Researcher: The target is the YbjN domain-containing protein from Thermus.

Target sequence: MNGQMEPLSQERIDRHLKRMGLKVLKNPEDGQSLVLLKEDTRATALVVVAAEGSDSHILSVIAKIENVPPLGTEELLKRANDWNNEHRWPRAFVGEGGLYADFHVDLEKGVSEEQLRNFLLTAFLSLSRLLRWLEGMGEPDLVQLLRLLGLREE

Starting minibinder: MTEEEKLYNELYEIFSQYDAIELFEMLIELIELYEETGDPLVKFMIYVASEALEEAVKKVFAGSKYYKGANGKNNDDR

This is the structural model for those sequences.
Amino acid sequence: MNGQMEPLSQERIDRHLKRMGLKVLKNPEDGQSLVLLKEDTRATALVVVAAEGSDSHILSVIAKIENVPPLGTEELLKRANDWNNEHRWPRAFVGEGGLYADFHVDLEKGVSEEQLRNFLLTAFLSLSRLLRWLEGMGEPDLVQLLRLLGLREE
Amino acid sequence: MTEEEKLYNELYEIFSQYDAIELFEMLIELIELYEETGDPLVKFMIYVASEALEEAVKKVFAGSKYYKGANGKNNDDR
């Protein structure tokens, strides 16, 4: 069962997001999911999670990083490049409005439950690391890690 | 104008004054309140705040060329 490849869908994404202990709001117009990712940092991430592409086969995680320490555009570009040189995920980039990050994977042939969980965990854990890195902090909090892994404190 | 339409417009004007993060947090609280009370006014507030959040999110992600395939050239979608 868990190794069986099934088509990607927004419903499957949403189920895993809830298992990760994330608060999810739905966009009523297109059904995309919105998550607010907060660490014990000033910086936060407003995250869109969607099945995109013509056949809903691309897992897309797109974040806007808010409350970044005030930097000029040139310094922000350098910070994004430094991150990308040292980390596989997420991609950091500067757009209109400031700092963004994203993670995309093509799942045209389907995805197992375990692999979908692993993609989502990778996206959110790496995003947590980016938030902390922007402020010179260490690894994400243990409680947050347990939530993302689907393990809750008793 | 119906009473529902008047209430919608008044609530939307209020909610549209907040940014996307504020709206997100307010919606979480409203949803929890609705789960506790079942109050149909709270359900209507959730609906209106959600529409305000949708507009705020569009503004936030206007700088990402992958969001909704905006003005960027993105040829990796099949």

Modeller: All the structures and effects on binding discussed here are inferred by computation rather than measured.

Researcher: With the starting design as the reference, what does F24->Y do in the binder's second helix?

Modeller: It is predicted to stabilize the complex. F24 lies against the target's K23, L25, L34, V35 and L36. Tyrosine stays against the hydrophobic members of that patch and forms a hydrogen bond to the backbone of K23. That bond probably accounts for the gain, which comes even though binder V60 loses contact with target L46. This variant becomes the reference.

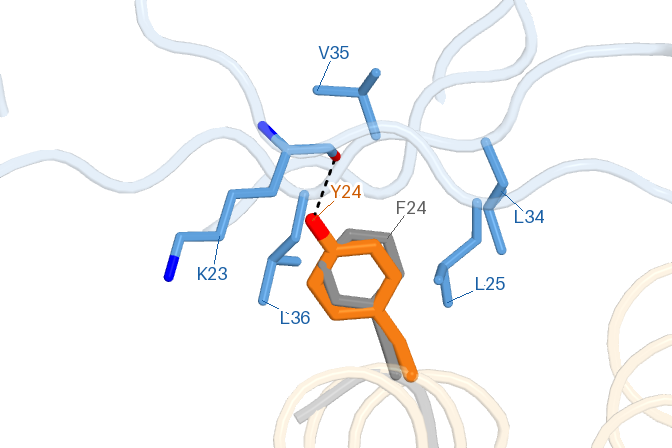
F24->Y, with the old side chain in gray, the new one in orange, and target K23, L25, L34, V35 and L36 in blue. Each close-up shows one of several predicted models, with close polar atoms joined by dashes; the description keeps to bonds found in a majority of the models.

Researcher: What about K68->R, in the binder's C-terminal loop?

Modeller: Predicted stability is essentially unchanged. Lysine only grazes target D30 and Q32, and arginine similarly skims Q32 and E52. The positive charge is kept and neither side chain makes a firm contact here. K68 stays.

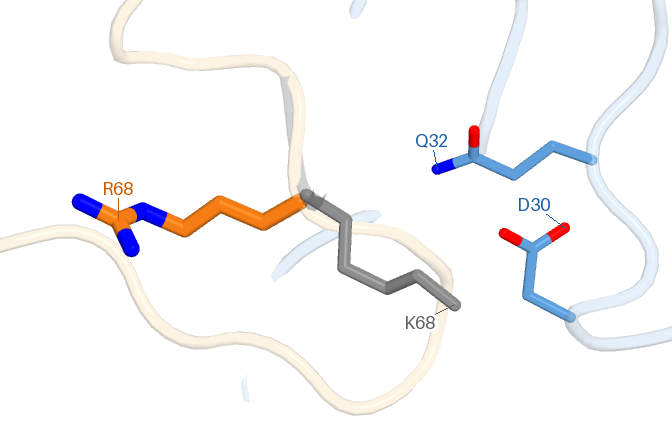
K68->R beside target D30 and Q32.

Researcher: How does L27->Q fare in the second helix?

Modeller: This edit is expected to destabilize the complex, so it is dropped. Both side chains rest against target L25, which suggests that the difference lies in the kind of contact. A polar amide is likely a poorer partner for a leucine than another hydrocarbon is.

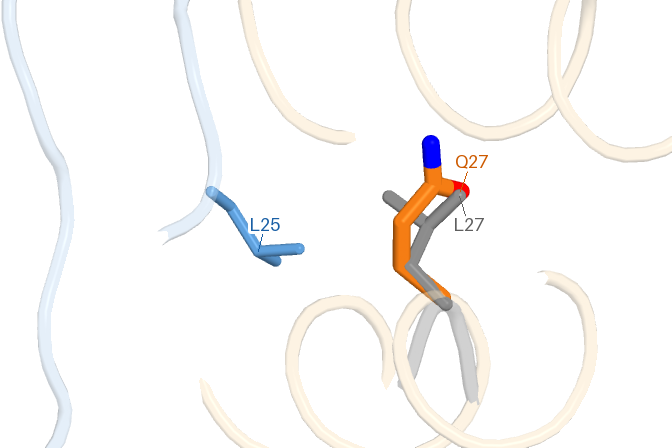
L27->Q next to target L25.

Researcher: And Y24->E, in the same helix?

Modeller: The prediction is a large destabilization. Y24 covers the hydrophobic patch around target L25 and L34 and bonds to the K23 backbone. With glutamate, the binder cannot be placed reliably on the target, so its new contacts are unknown. Presumably a charged carboxylate cannot stand in for a ring on so nonpolar a surface. The reference keeps Y24.

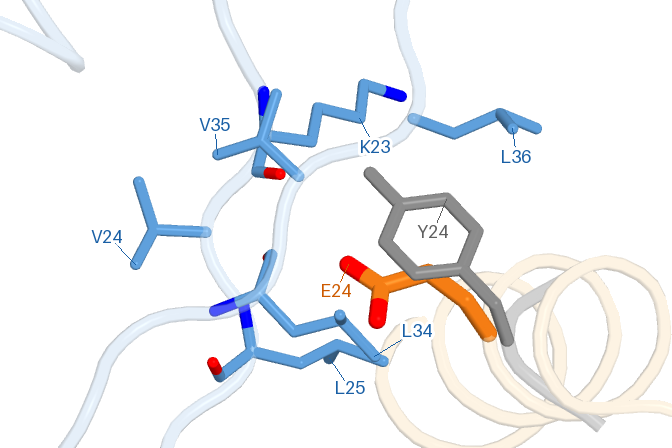
Y24->E, with the variant overlaid on the earlier design's pose, near target K23, L25, L34 and L36.

Researcher: In the binder's third helix, what comes of E51->Y?

Modeller: The complex is predicted to be stabilized. Glutamate has no consistent contact with the target, whereas tyrosine lies against the target's loop residues P28 and E29. Aromatic rings often pair well with proline. The edit also removes a negative charge, and binder E54 no longer holds its own charge close to target E29. Better packing and less repulsion may both contribute. The reference now carries Y24 and Y51.

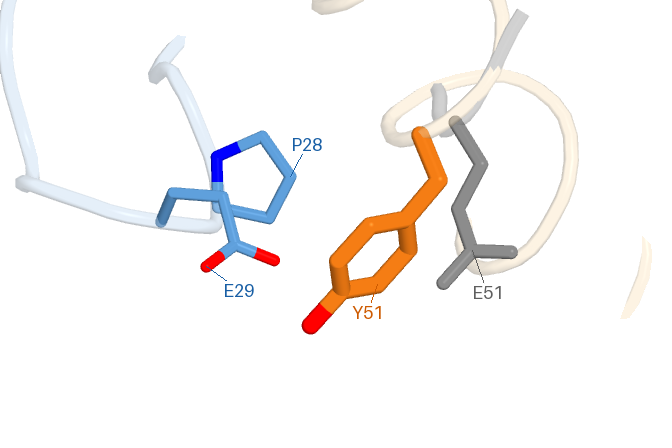
E51->Y with target P28 and E29.

Researcher: What happens with S64->I, in the loop after that helix?

Modeller: It comes out neutral for predicted stability. Serine brushes target I62, F93 and Y100, and isoleucine settles more fully against F93 and Y100. Nearby, binder F61 gains contact with target Y100, while binder Y66 reaches target I62 and hydrogen bonds to D102. These additions bring no clear benefit, and the contacts do not show why. S64 remains.

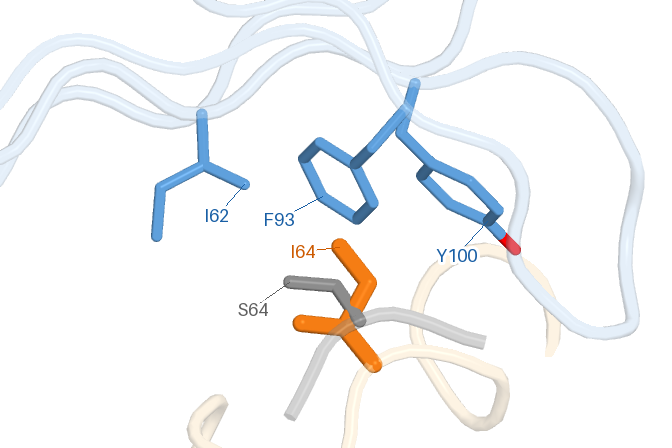
S64->I among target I62, F93 and Y100.

Researcher: And a polar residue there, S64->N?

Modeller: Again the modelled complex is about as stable as the reference. Like serine, asparagine only skims target I62, F93 and Y100. Binder F61 picks up target Y100, while binder E54 comes close to the negative charge of target E29. Position 64 seems to tolerate quite different side chains, and serine stays.

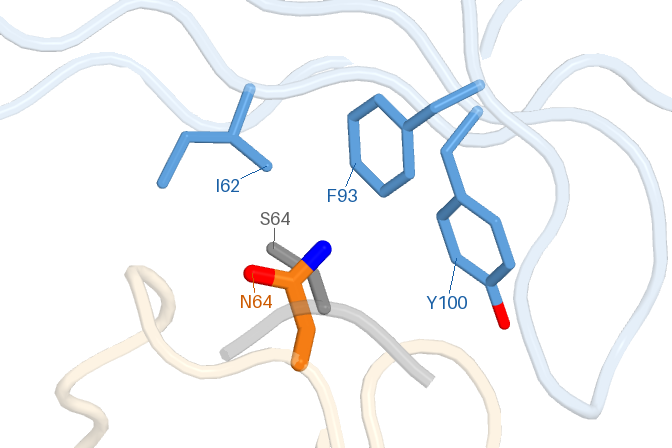
S64->N near target I62, F93 and Y100.

Researcher: Back in the second helix, what does L27->I do?

Modeller: It is predicted neither to stabilize nor to destabilize the complex, so L27 is retained. Isoleucine meets target L25 as leucine does. Taken with the glutamine variant, this suggests that hydrophobic character matters more here than where the side chain branches.

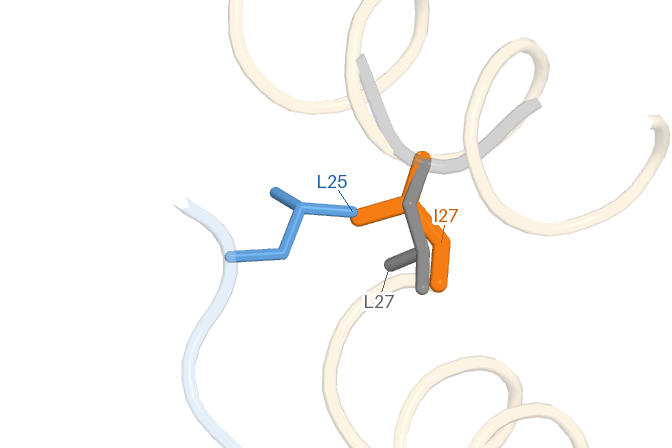
L27->I alongside target L25.

Researcher: What is the effect of F61->Y in the third helix?

Modeller: Destabilization is predicted. F61 sits among target L46, V48, I62, A63 and K64. Tyrosine still touches V48 and I62 and hydrogen bonds to the backbones of L46 and I62, but it gives up the packing against L46, A63 and K64. Binder Y67 also loses target V48. Making room for the hydroxyl seems to cost more than the new bonds repay, and F61 stays.

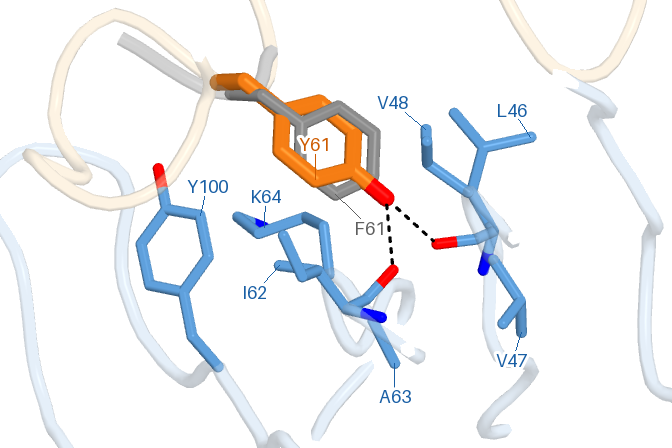
F61->Y amid target residues including L46, V48, I62, A63 and K64.

Researcher: Near the binder's C terminus, how does D77->F turn out?

Modeller: It destabilizes the modelled complex and is not kept. D77, a loop residue, rests against target G53, while phenylalanine finds no lasting partner. Binder K68 gains a contact with target E52. Leaving a large hydrophobic group unpaired may be unfavorable, though that explanation is tentative.

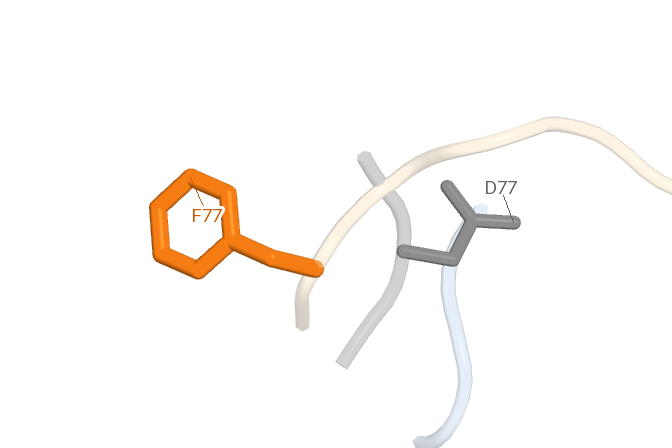
D77->F, with the old binder overlaid on the new pose and no target residue near enough to be drawn.

Researcher: What about its neighbor, with R78->H?

Modeller: There is little change in predicted stability. Arginine forms salt bridges with target D106 and E108, and histidine has no persistent contact. Such bridges at the end of a chain may be worth little, since the tail is probably mobile and water competes for the charges. The reference keeps R78.

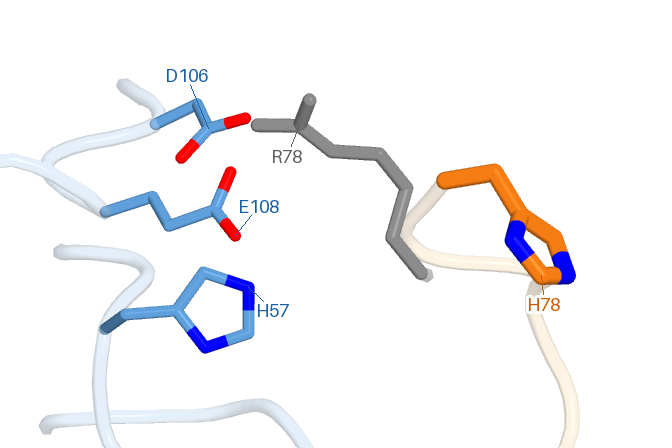
R78->H with target H57, D106 and E108.

Researcher: And D77->H?

Modeller: This variant is predicted to be about level with the reference, which stays as it is. Histidine loses the aspartate's contact with target G53 and makes no steady replacement, while binder A70 gains a backbone hydrogen bond to target D30. Losing G53 is therefore unlikely, on its own, to explain the phenylalanine result.

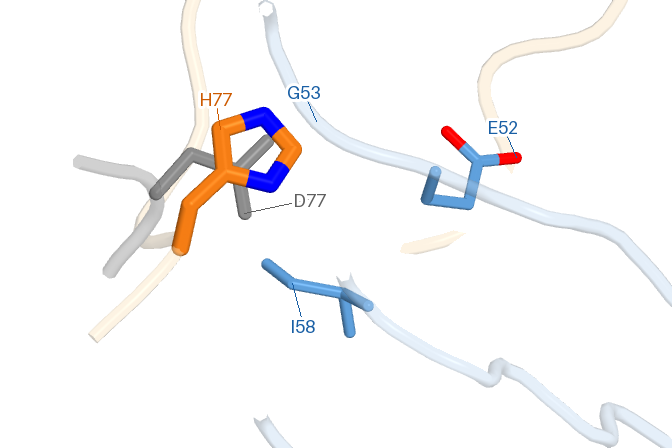
D77->H near target E52, G53 and I58.

Researcher: What does V60->S do in the third helix?

Modeller: Computed stability holds roughly steady. Valine leans on target L46 and K64, and its backbone hydrogen bonds to target Y100. Serine loses the packing but preserves that bond, so the valine side chain appears to contribute little. The edit is not carried forward.

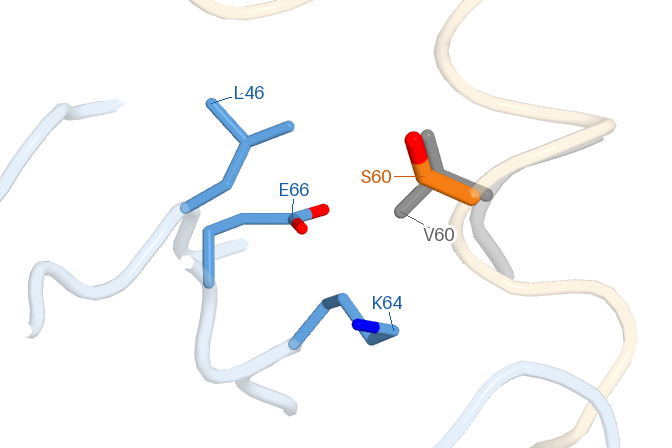
V60->S beside target L46, K64 and E66.

Researcher: How about E32->D, in the second helix?

Modeller: No real shift in stability is predicted. Glutamate forms a salt bridge with target K23, whereas aspartate, one carbon shorter, makes no regular contact. This bridge also looks dispensable. E32 remains in the reference.

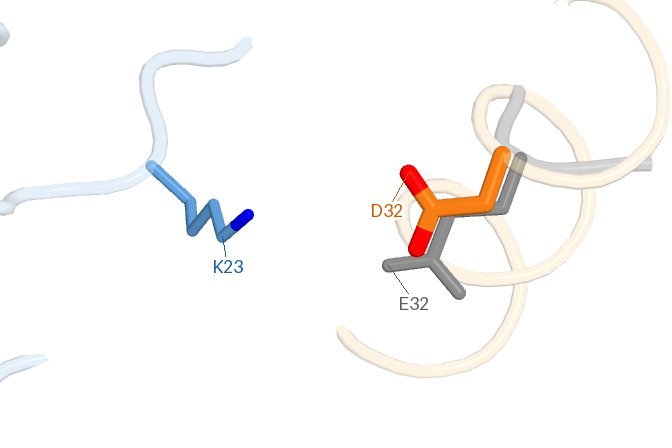
E32->D with target K23.

Researcher: What follows from F61->K in the third helix?

Modeller: It is predicted to destabilize the complex severely. Of the phenylalanine's contacts with target L46, V48, I62, A63 and K64, lysine retains only V48. It instead forms a salt bridge with target D30 and a hydrogen bond to Q32. Binder Y67 gains contact with target I62, but binder V60 loses its backbone bond to target Y100. As with tyrosine, new polar bonds apparently cannot make up for lost hydrophobic packing. F61 is kept.

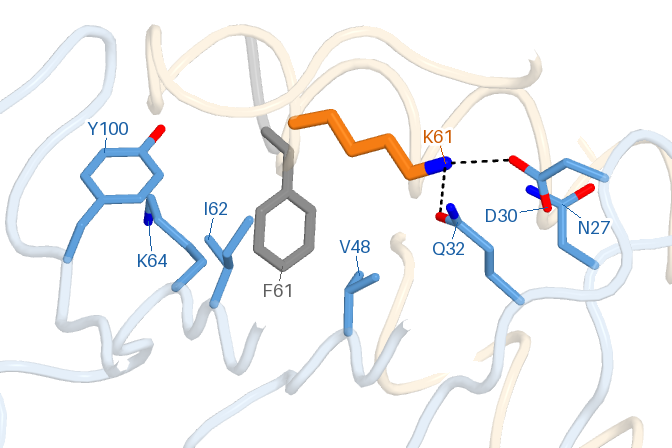
F61->K with target residues including D30, Q32, V48, I62, K64 and Y100.

Researcher: And Y66->F in the binder's loop?

Modeller: The expected effect on stability is negligible. Either ring lies against target H104, so that contact does not seem to need the hydroxyl. Y66 stays.

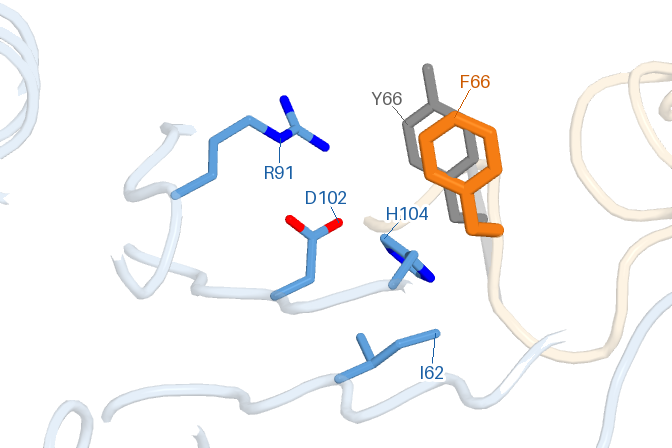
Y66->F near target I62, R91, D102 and H104.

Researcher: In the second helix, what is the result of Y24->W?

Modeller: Relative to the reference, the complex is predicted to be destabilized. Tryptophan touches target K23, L25, V35 and L36, but lacks the tyrosine's contact with L34 and its bond to the K23 backbone. Elsewhere, binder E54 gains hydrogen bonds to the backbones of target E29 and D30, while nearing the negative charge of D30. The larger ring probably fits the patch less well, and Y24 is retained.

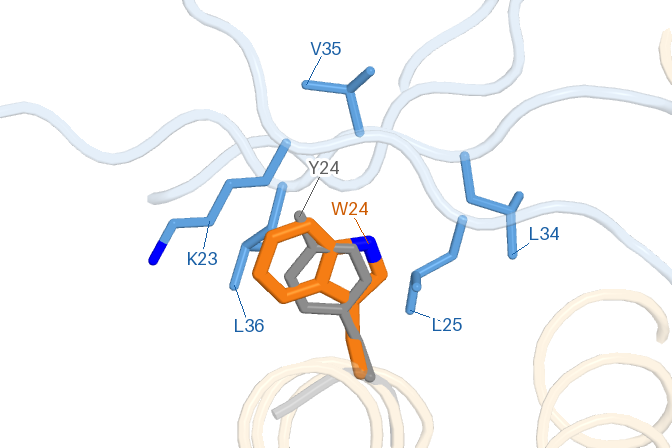
Y24->W against target K23, L25, L34, V35 and L36.

Researcher: What does D77->Q do in the tail?

Modeller: It leaves predicted stability much the same, and D77 stays. Glutamine gives up the contact with target G53 without finding another. Both polar replacements are tolerated here while phenylalanine is not, a difference the contacts do not explain.

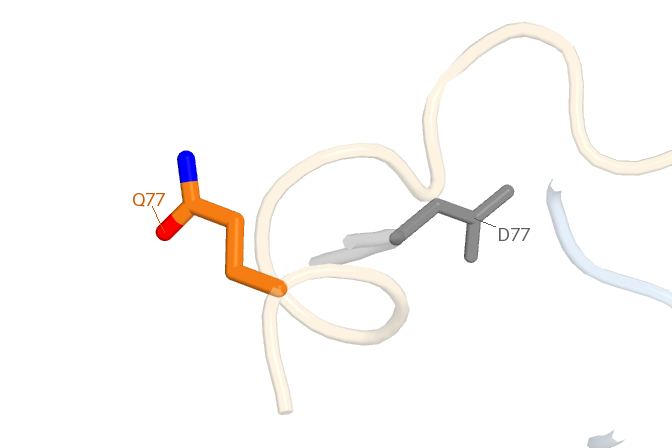
D77->Q, with the old binder superimposed on the new pose and no target residue close enough to show.

Researcher: Which design is best overall?

Modeller: The one carrying F24->Y and E51->Y. Together these edits are predicted to stabilize the complex greatly compared with the start, and the interface is modelled with confidence.

Final sequence: MTEEEKLYNELYEIFSQYDAIELYEMLIELIELYEETGDPLVKFMIYVASYALEEAVKKVFAGSKYYKGANGKNNDDR

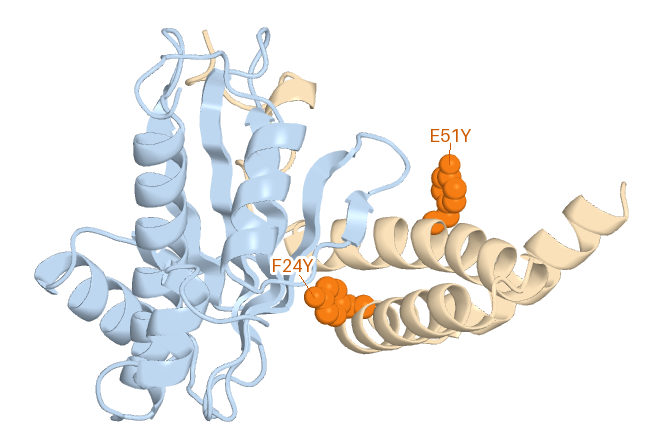
The whole final complex, with the target in pale blue, the binder in pale orange, and binder Y24 and Y51 as orange spheres.

Researcher: So what does this target want from a binder?

Modeller: The predictions favor two aromatic anchors, each matched to its site. At binder position 24, tyrosine does best among the residues tried, covering target L25, L34, V35 and L36 while bonding to the K23 backbone. At position 61, phenylalanine does best against target L46, V48, I62, A63 and K64. The same added hydroxyl thus appears to help where packing is preserved and to hurt where packing is displaced. Around these anchors, the predictions favor leucine or isoleucine at position 27 against target L25, and tyrosine at 51 against target P28 and E29.

Binder positions 32, 60, 64, 66, 68 and 78 tolerate the single edits tried, even those that remove salt bridges. What the predictions disfavor most is a charged residue in place of an anchor, as with glutamate at 24 or lysine at 61. They also argue against tryptophan at 24, tyrosine at 61, glutamine at 27 and phenylalanine at 77.